# Editing an antibody Fv against a Pseudomonas response regulator

The target is a response regulator transcription factor from Pseudomonas, possibly just one domain of it. The site spans several helices and their neighboring loops.

Target sequence: MPIPTPLIAVVDDDDALLASIDSLLRSVGYEAQLFACAEDFLASENVDRTDCLMTDIHMMPGISGLELQNELANRGYKFPVIFMTAHAEVSVRNQAIDRGAIGFLVKPFNGQAILDCVEDALTRSNKNTGGNA

Starting Fv: VH: EVQLVESGGGLVQPGGSLRLSCAASGYSLGKSPIHWVRQAPGKGLEWVGMILAGGSIKRFNPNFKDRFTISADTSKNTAYLQMNSLRAEDTAVYYCATRAPKKNGLGYWGQGTLVTVSS VL: DIQMTQSPSSLSASVGDRVTITCKSSQSITMPSSKKNALAWYQQKPGKAPKLLIYWANKLASGVPSRFSGSGSGTDFTLTISSLQPEDFATYYCQQLYSDHWTFGQGTKVEIK

Nothing here is measured in a lab: both the structures and the outcomes are computed predictions. Binder residues are marked HC (heavy chain) or LC (light chain) and numbered sequentially along each chain, while unmarked residues belong to the target. Each candidate is compared with the working design, the best one so far.

## 1. HC p.Gly30Leu / LC p.Ser33Asn

HC Gly30, in CDR-H1, hydrogen-bonds to Arg75 through its backbone. LC Ser33, in CDR-L1, rests against Lys107 and hydrogen-bonds to it. The predicted verdict is stabilizing for binding, so this becomes the working design.

HC Leu30 keeps the backbone bond and adds packing against Arg75. LC Asn33 only grazes Asp14, Ala86 and Lys107, and some LC packing on Met60 and His87 disappears. Leucine against arginine's aliphatic stem plausibly explains the gain, though neither edit is tested alone.

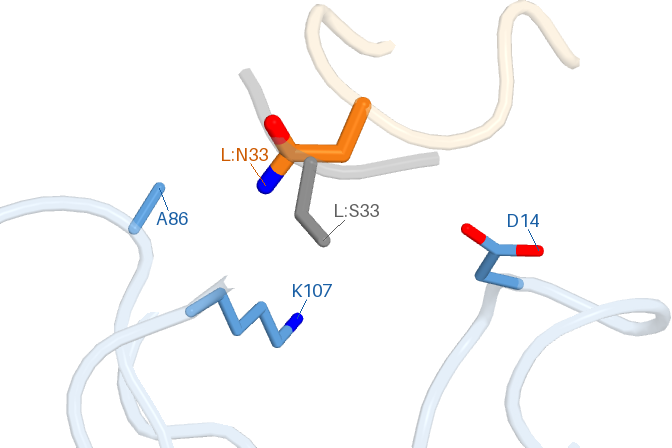
LC p.Ser33Asn near Asp14, Ala86 and Lys107, with the old side chain gray, the new one orange and target residues blue. Only one of the repeated predictions is pictured each time, with dashes for its possible hydrogen bonds; the text follows the consensus of the predictions, so the two can differ.

## 2. HC p.Leu30Trp / HC p.Ser56Gly

HC Leu30 holds Arg75, and HC Ser56, in CDR-H2, hydrogen-bonds to Glu71. With these edits applied, predicted binding is sharply reduced.

No reliable binding pose emerges. Tryptophan may be too bulky, and glycine has no hydroxyl to offer Glu71.

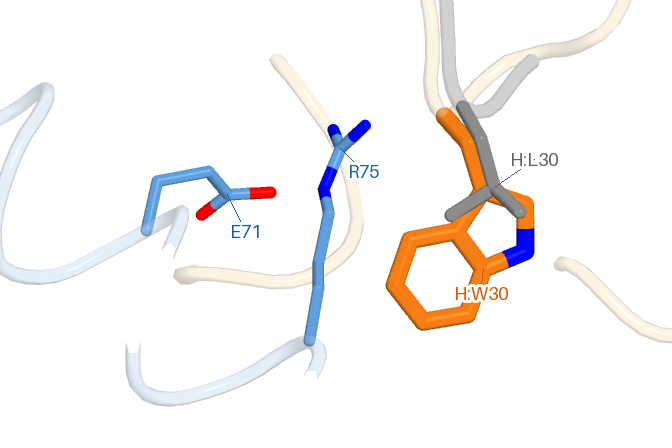
HC p.Leu30Trp with Glu71 and Arg75.

## 3. HC p.Leu30Arg / HC p.Ser32Asn / LC p.Asn33Lys / LC p.Tyr98Leu

HC Leu30 lies against Arg75, HC Ser32 has no lasting contact, LC Asn33 skims the target, and LC Tyr98 packs against Met60. For this variant, the predicted strength of binding shrinks dramatically.

The complex is too uncertain to read. Placing arginine beside Arg75 is one suspect among four edits.

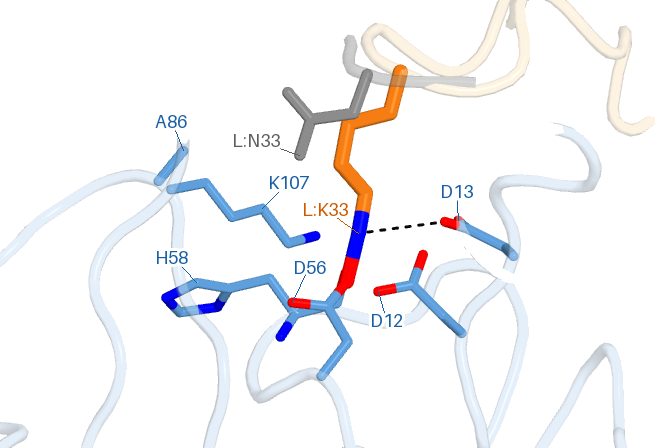
LC p.Asn33Lys with Asp12, Asp13, Asp56, His58, Ala86 and Lys107.

## 4. HC p.Ile57Pro / LC p.Met31Val

HC Ile57 leans on Ile63, Glu67 and Glu71, while LC Met31 covers Met60 and Pro61. The computed verdict is strongly destabilizing for binding.

No dependable pose results. Proline could distort CDR-H2, and valine lacks methionine's reach.

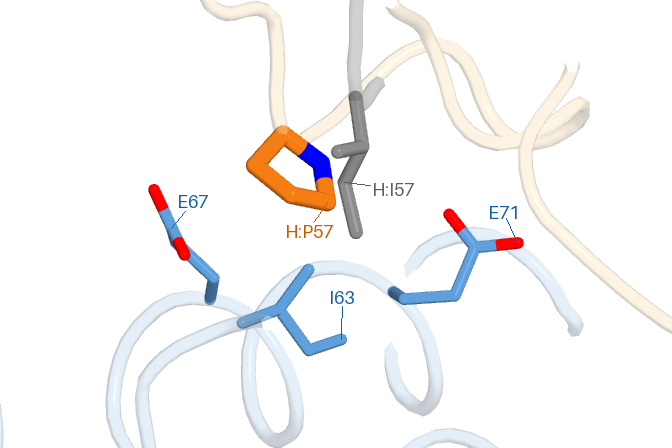
HC p.Ile57Pro with Ile63, Glu67 and Glu71.

## 5. HC p.Ile57Val / HC p.Gly107Ala / LC p.Asn33Lys / LC p.Tyr98Trp

HC Ile57 touches Ile63, Glu67 and Glu71, and HC Gly107 has no steady partner. LC Asn33 brushes Asp14, Ala86 and Lys107, and LC Tyr98 sits on Met60. With these edits applied, predicted binding is enhanced, and all four carry forward.

HC Val57 keeps only Glu67, while HC Leu52 picks up Leu42 and Ile63. HC Ala107 stays out of contact, and LC Trp98 still covers Met60, which LC Met31 leaves. LC Lys33 packs against Asp14, a suitable charge partner, despite the nearby Lys107. The credit cannot be divided, but this lysine is evidently not enough by itself to explain candidate 3.

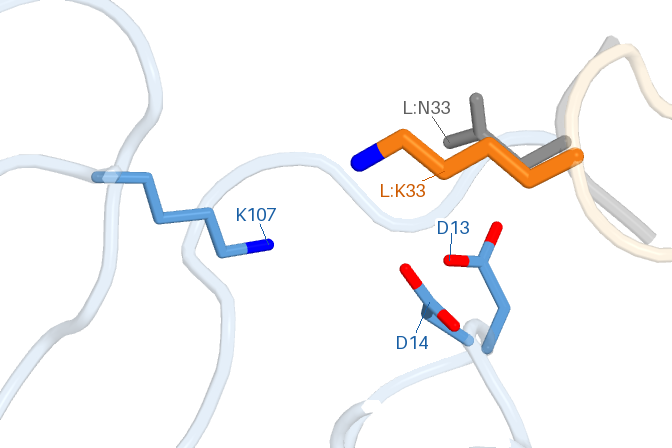
LC p.Asn33Lys with Asp13, Asp14 and Lys107, the old binder overlaid on the new pose.

## 6. HC p.Leu52Lys / HC p.Lys102Arg

HC Leu52 nestles among Leu42, Ile63 and Glu71. HC Lys102, in CDR-H3, makes a backbone hydrogen bond to Asp40. For this variant, the modelled strength of binding drops steeply.

There is no trustworthy pose. Partly burying a charge beside Leu42 and Ile63 may be costly, although the arginine could also contribute.

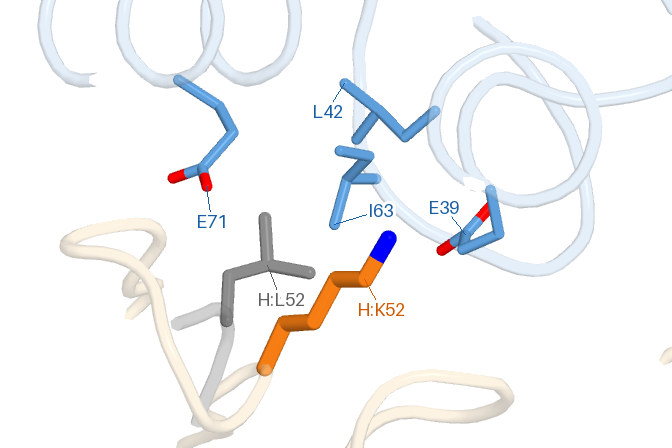
HC p.Leu52Lys with Glu39, Leu42, Ile63 and Glu71.

## 7. HC p.Leu52Gln / LC p.Pro32Asn

HC Leu52 contacts Leu42, Ile63 and Glu71, whereas LC Pro32 now has no stable partner. The predicted verdict is destabilizing for binding.

HC Gln52 trades that packing for a hydrogen bond to Arg75, and HC Ser56 loses its packing and backbone bond to Glu71. LC Asn32 makes no steady contact. A polar bond seems a poor substitute for hydrophobic packing here.

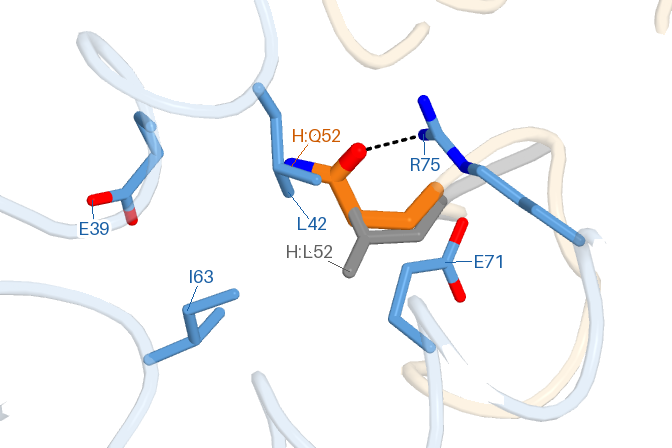
HC p.Leu52Gln with Glu39, Leu42, Ile63, Glu71 and Arg75.

## 8. HC p.Leu30Asn / HC p.Arg59Glu

HC Leu30 engages Arg75. HC Arg59 forms a salt bridge with Glu67 and hydrogen-bonds to the Gly62 backbone. With these edits applied, expected binding is greatly reduced.

The placement becomes uncertain. The charge reversal probably makes Glu67 repulsive, and asparagine offers Arg75 less nonpolar surface.

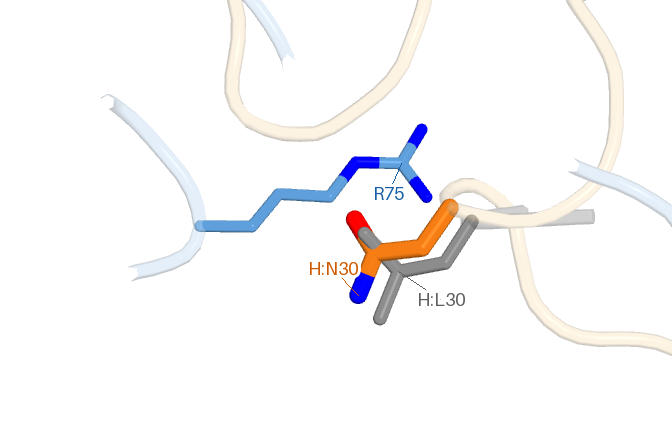
HC p.Leu30Asn beside Arg75, the variant overlaid on the earlier design's pose.

## 9. HC p.Ser56Leu / HC p.Arg59Pro

HC Ser56 touches Asn70 and bonds to Glu71 through both side chain and backbone. HC Arg59 holds Gly62 and Glu67. For this variant, the predicted strength of binding falls a long way.

No convincing pose appears. Neither new side chain can donate a hydrogen bond, which likely loosens CDR-H2's grip on these glutamates.

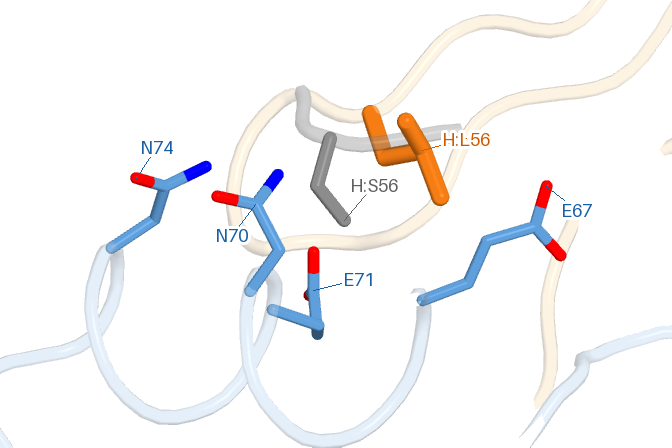
HC p.Ser56Leu with Glu67, Asn70, Glu71 and Asn74.

## 10. HC p.Gly55Asp / HC p.Val57Leu

HC Gly55 just brushes Glu71 and Asn74, and HC Val57 rests on Glu67. The modelled verdict is severely destabilizing for binding.

The pose is unresolved. Aspartate brings negative charge to an acidic helix, and the turn may need glycine's flexibility. Leucine's role is unclear.

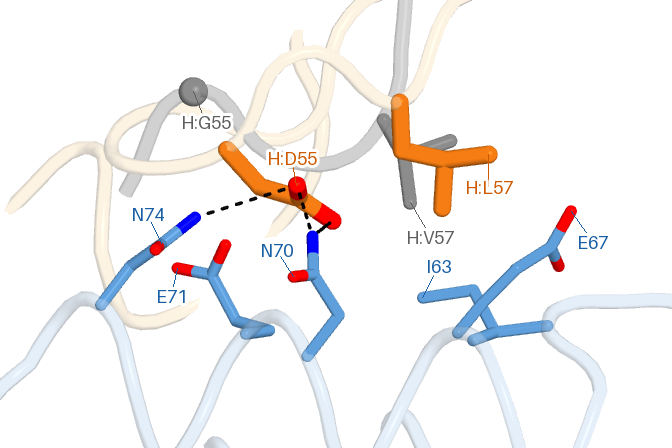
HC p.Gly55Asp / HC p.Val57Leu with Ile63, Glu67, Asn70, Glu71 and Asn74.

## 11. HC p.Lys31Arg / HC p.Ser56Pro

HC Lys31 packs against Ala43, bonds to the Ser44 backbone and pairs with Glu45. HC Ser56 engages Asn70 and Glu71. With these edits applied, predicted binding is much reduced.

No credible complex emerges. Arginine preserves the charge, so proline, which has neither a hydroxyl nor a backbone NH, is the likelier cause.

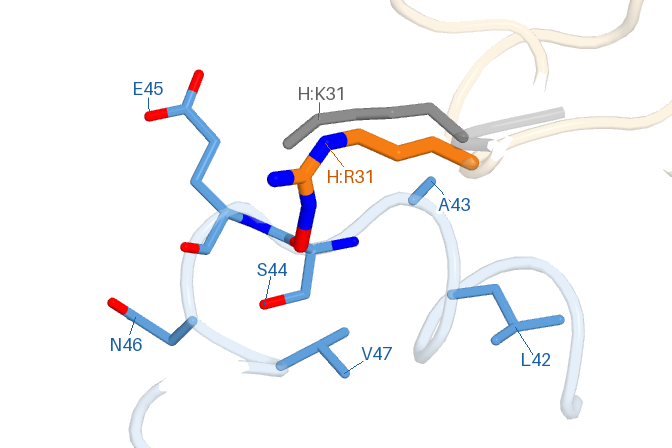
HC p.Lys31Arg with target residues Leu42 through Val47.

## 12. HC p.Leu30Lys / HC p.Arg99Glu / HC p.Pro101Tyr / LC p.Leu97Tyr

HC Leu30 holds Arg75, and HC Arg99 packs against Glu39 and salt-bridges Asp40. HC Pro101 grazes Asp40 and Ala43, as LC Leu97 does Pro61. For this variant, the computed strength of binding shrinks.

HC Lys30 keeps only the backbone bond, HC Glu99 disengages, and HC Lys102 loses Asp40. HC Tyr101 remains marginal. LC Tyr97 now packs against Pro61 and HC Lys103 pairs with Glu39, but these gains apparently cannot offset the losses at Asp40 and Arg75.

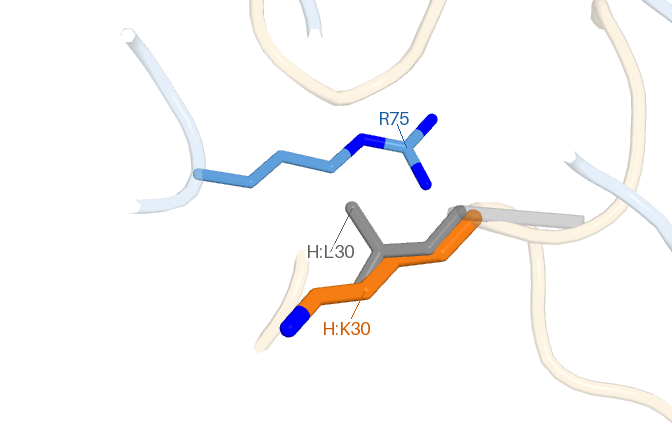
HC p.Leu30Lys beside Arg75.

## 13. HC p.Ile34Thr / LC p.Lys36Arg

Neither HC Ile34 nor LC Lys36 has a steady contact in the working design. The predicted verdict is stabilizing for binding, and both edits carry forward.

LC Arg36 forms a salt bridge with Asp15, restoring a pairing that lysine makes in the starting design. HC Thr34 stays off the target, and CDR-H2 sheds some packing on Leu42 and Glu71. Arginine's reach and broad charged tip probably help, though an indirect threonine effect remains possible.

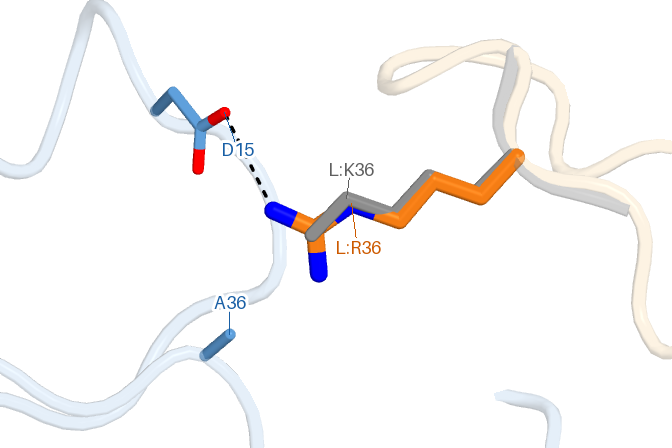
LC p.Lys36Arg with Asp15 and Ala36.

## 14. HC p.Leu52Thr / HC p.Gly55Met / HC p.Arg59Pro / LC p.Ser34Met

HC Leu52 contacts Ile63 and Glu71, and HC Arg59 holds Gly62 and Glu67. HC Gly55 skims Glu71 and Asn74, and LC Ser34 skims Asp13. With these edits applied, modelled binding is drastically reduced.

No reliable pose is found. Three edits hit CDR-H2, plausibly costing packing, turn geometry and a salt bridge at once.

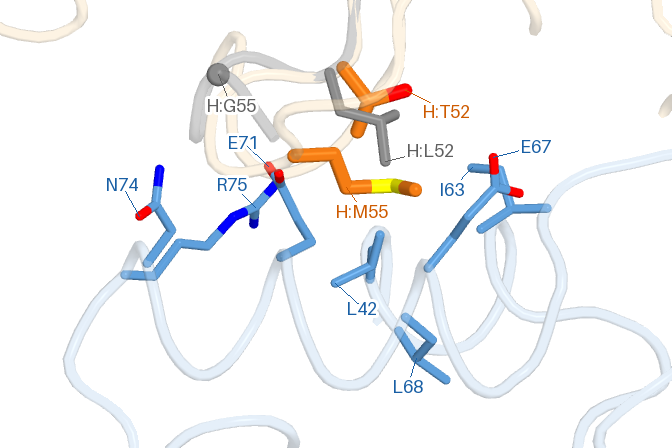
HC p.Leu52Thr / HC p.Gly55Met near Leu42, Ile63, Glu67, Glu71, Asn74 and Arg75, the variant overlaid on the earlier design's pose.

## 15. HC p.Gly55His / HC p.Lys102Trp

HC Gly55 lightly touches Glu71 and Asn74, and the HC Lys102 backbone bonds to Asp40. For this variant, the predicted strength of binding shrinks sharply.

HC His55 packs against Glu71, but HC Trp102 merely grazes Asp40. HC Arg59 loses its Gly62 bond and LC Trp98 loses Pro61, while LC Met31 regains Met60. The added bulk may nudge the Fv out of register.

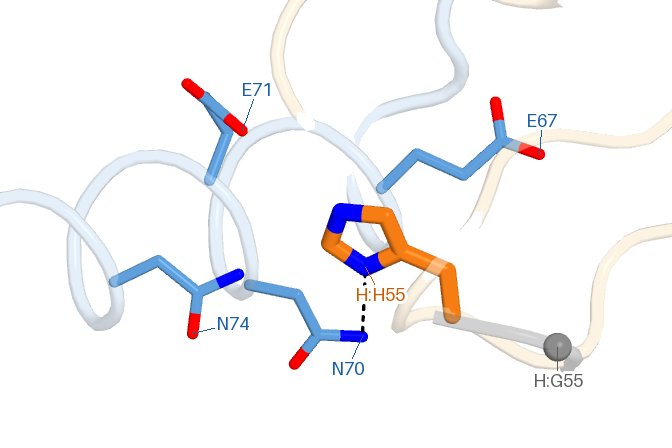
HC p.Gly55His with Glu67, Asn70, Glu71 and Asn74, the old binder overlaid on the new pose.

## What the target wants from a binder

Candidate 13 is the overall best. Relative to the start, it carries HC p.Gly30Leu / HC p.Ile34Thr / HC p.Ile57Val / HC p.Gly107Ala / LC p.Ser33Lys / LC p.Lys36Arg / LC p.Tyr98Trp. Its predicted binding is far better, with moderate confidence in the interface.

Final Fv: VH: EVQLVESGGGLVQPGGSLRLSCAASGYSLLKSPTHWVRQAPGKGLEWVGMILAGGSVKRFNPNFKDRFTISADTSKNTAYLQMNSLRAEDTAVYYCATRAPKKNGLAYWGQGTLVTVSS VL: DIQMTQSPSSLSASVGDRVTITCKSSQSITMPKSKRNALAWYQQKPGKAPKLLIYWANKLASGVPSRFSGSGSGTDFTLTISSLQPEDFATYYCQQLWSDHWTFGQGTKVEIK

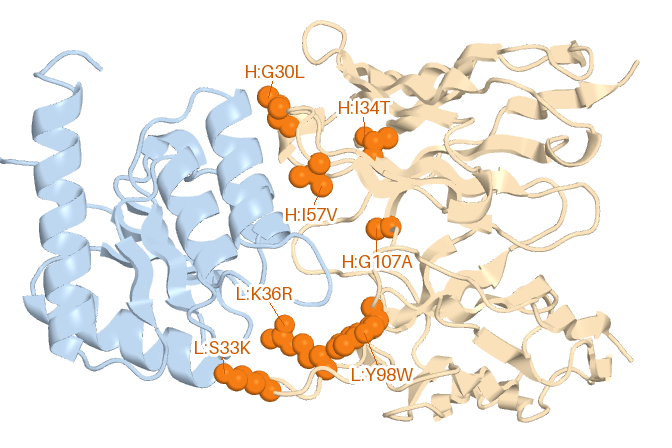
The final complex, with the target pale blue, the binder pale orange and side chains that differ from the start as orange spheres.

The predictions favor positive side chains facing the target's carboxylates: HC Arg59 at Glu67, HC Arg99 at Asp40, LC Lys33 at Asp14 and LC Arg36 at Asp15. They favor nonpolar packing from HC Leu30 on Arg75, HC Leu52 on Ile63, and LC Trp98 with LC Met31 around Met60 and Pro61. Along the helix bearing Glu67 and Glu71, they prefer a compact CDR-H2, with HC Gly55, a hydrogen-bonding HC Ser56 and HC Val57.

They disfavor acids at HC 55, 59 or 99, new prolines in CDR-H2, polar replacements for either leucine, and extra bulk at HC 55 or 102. Because every candidate combines edits, each single-position preference remains an inference.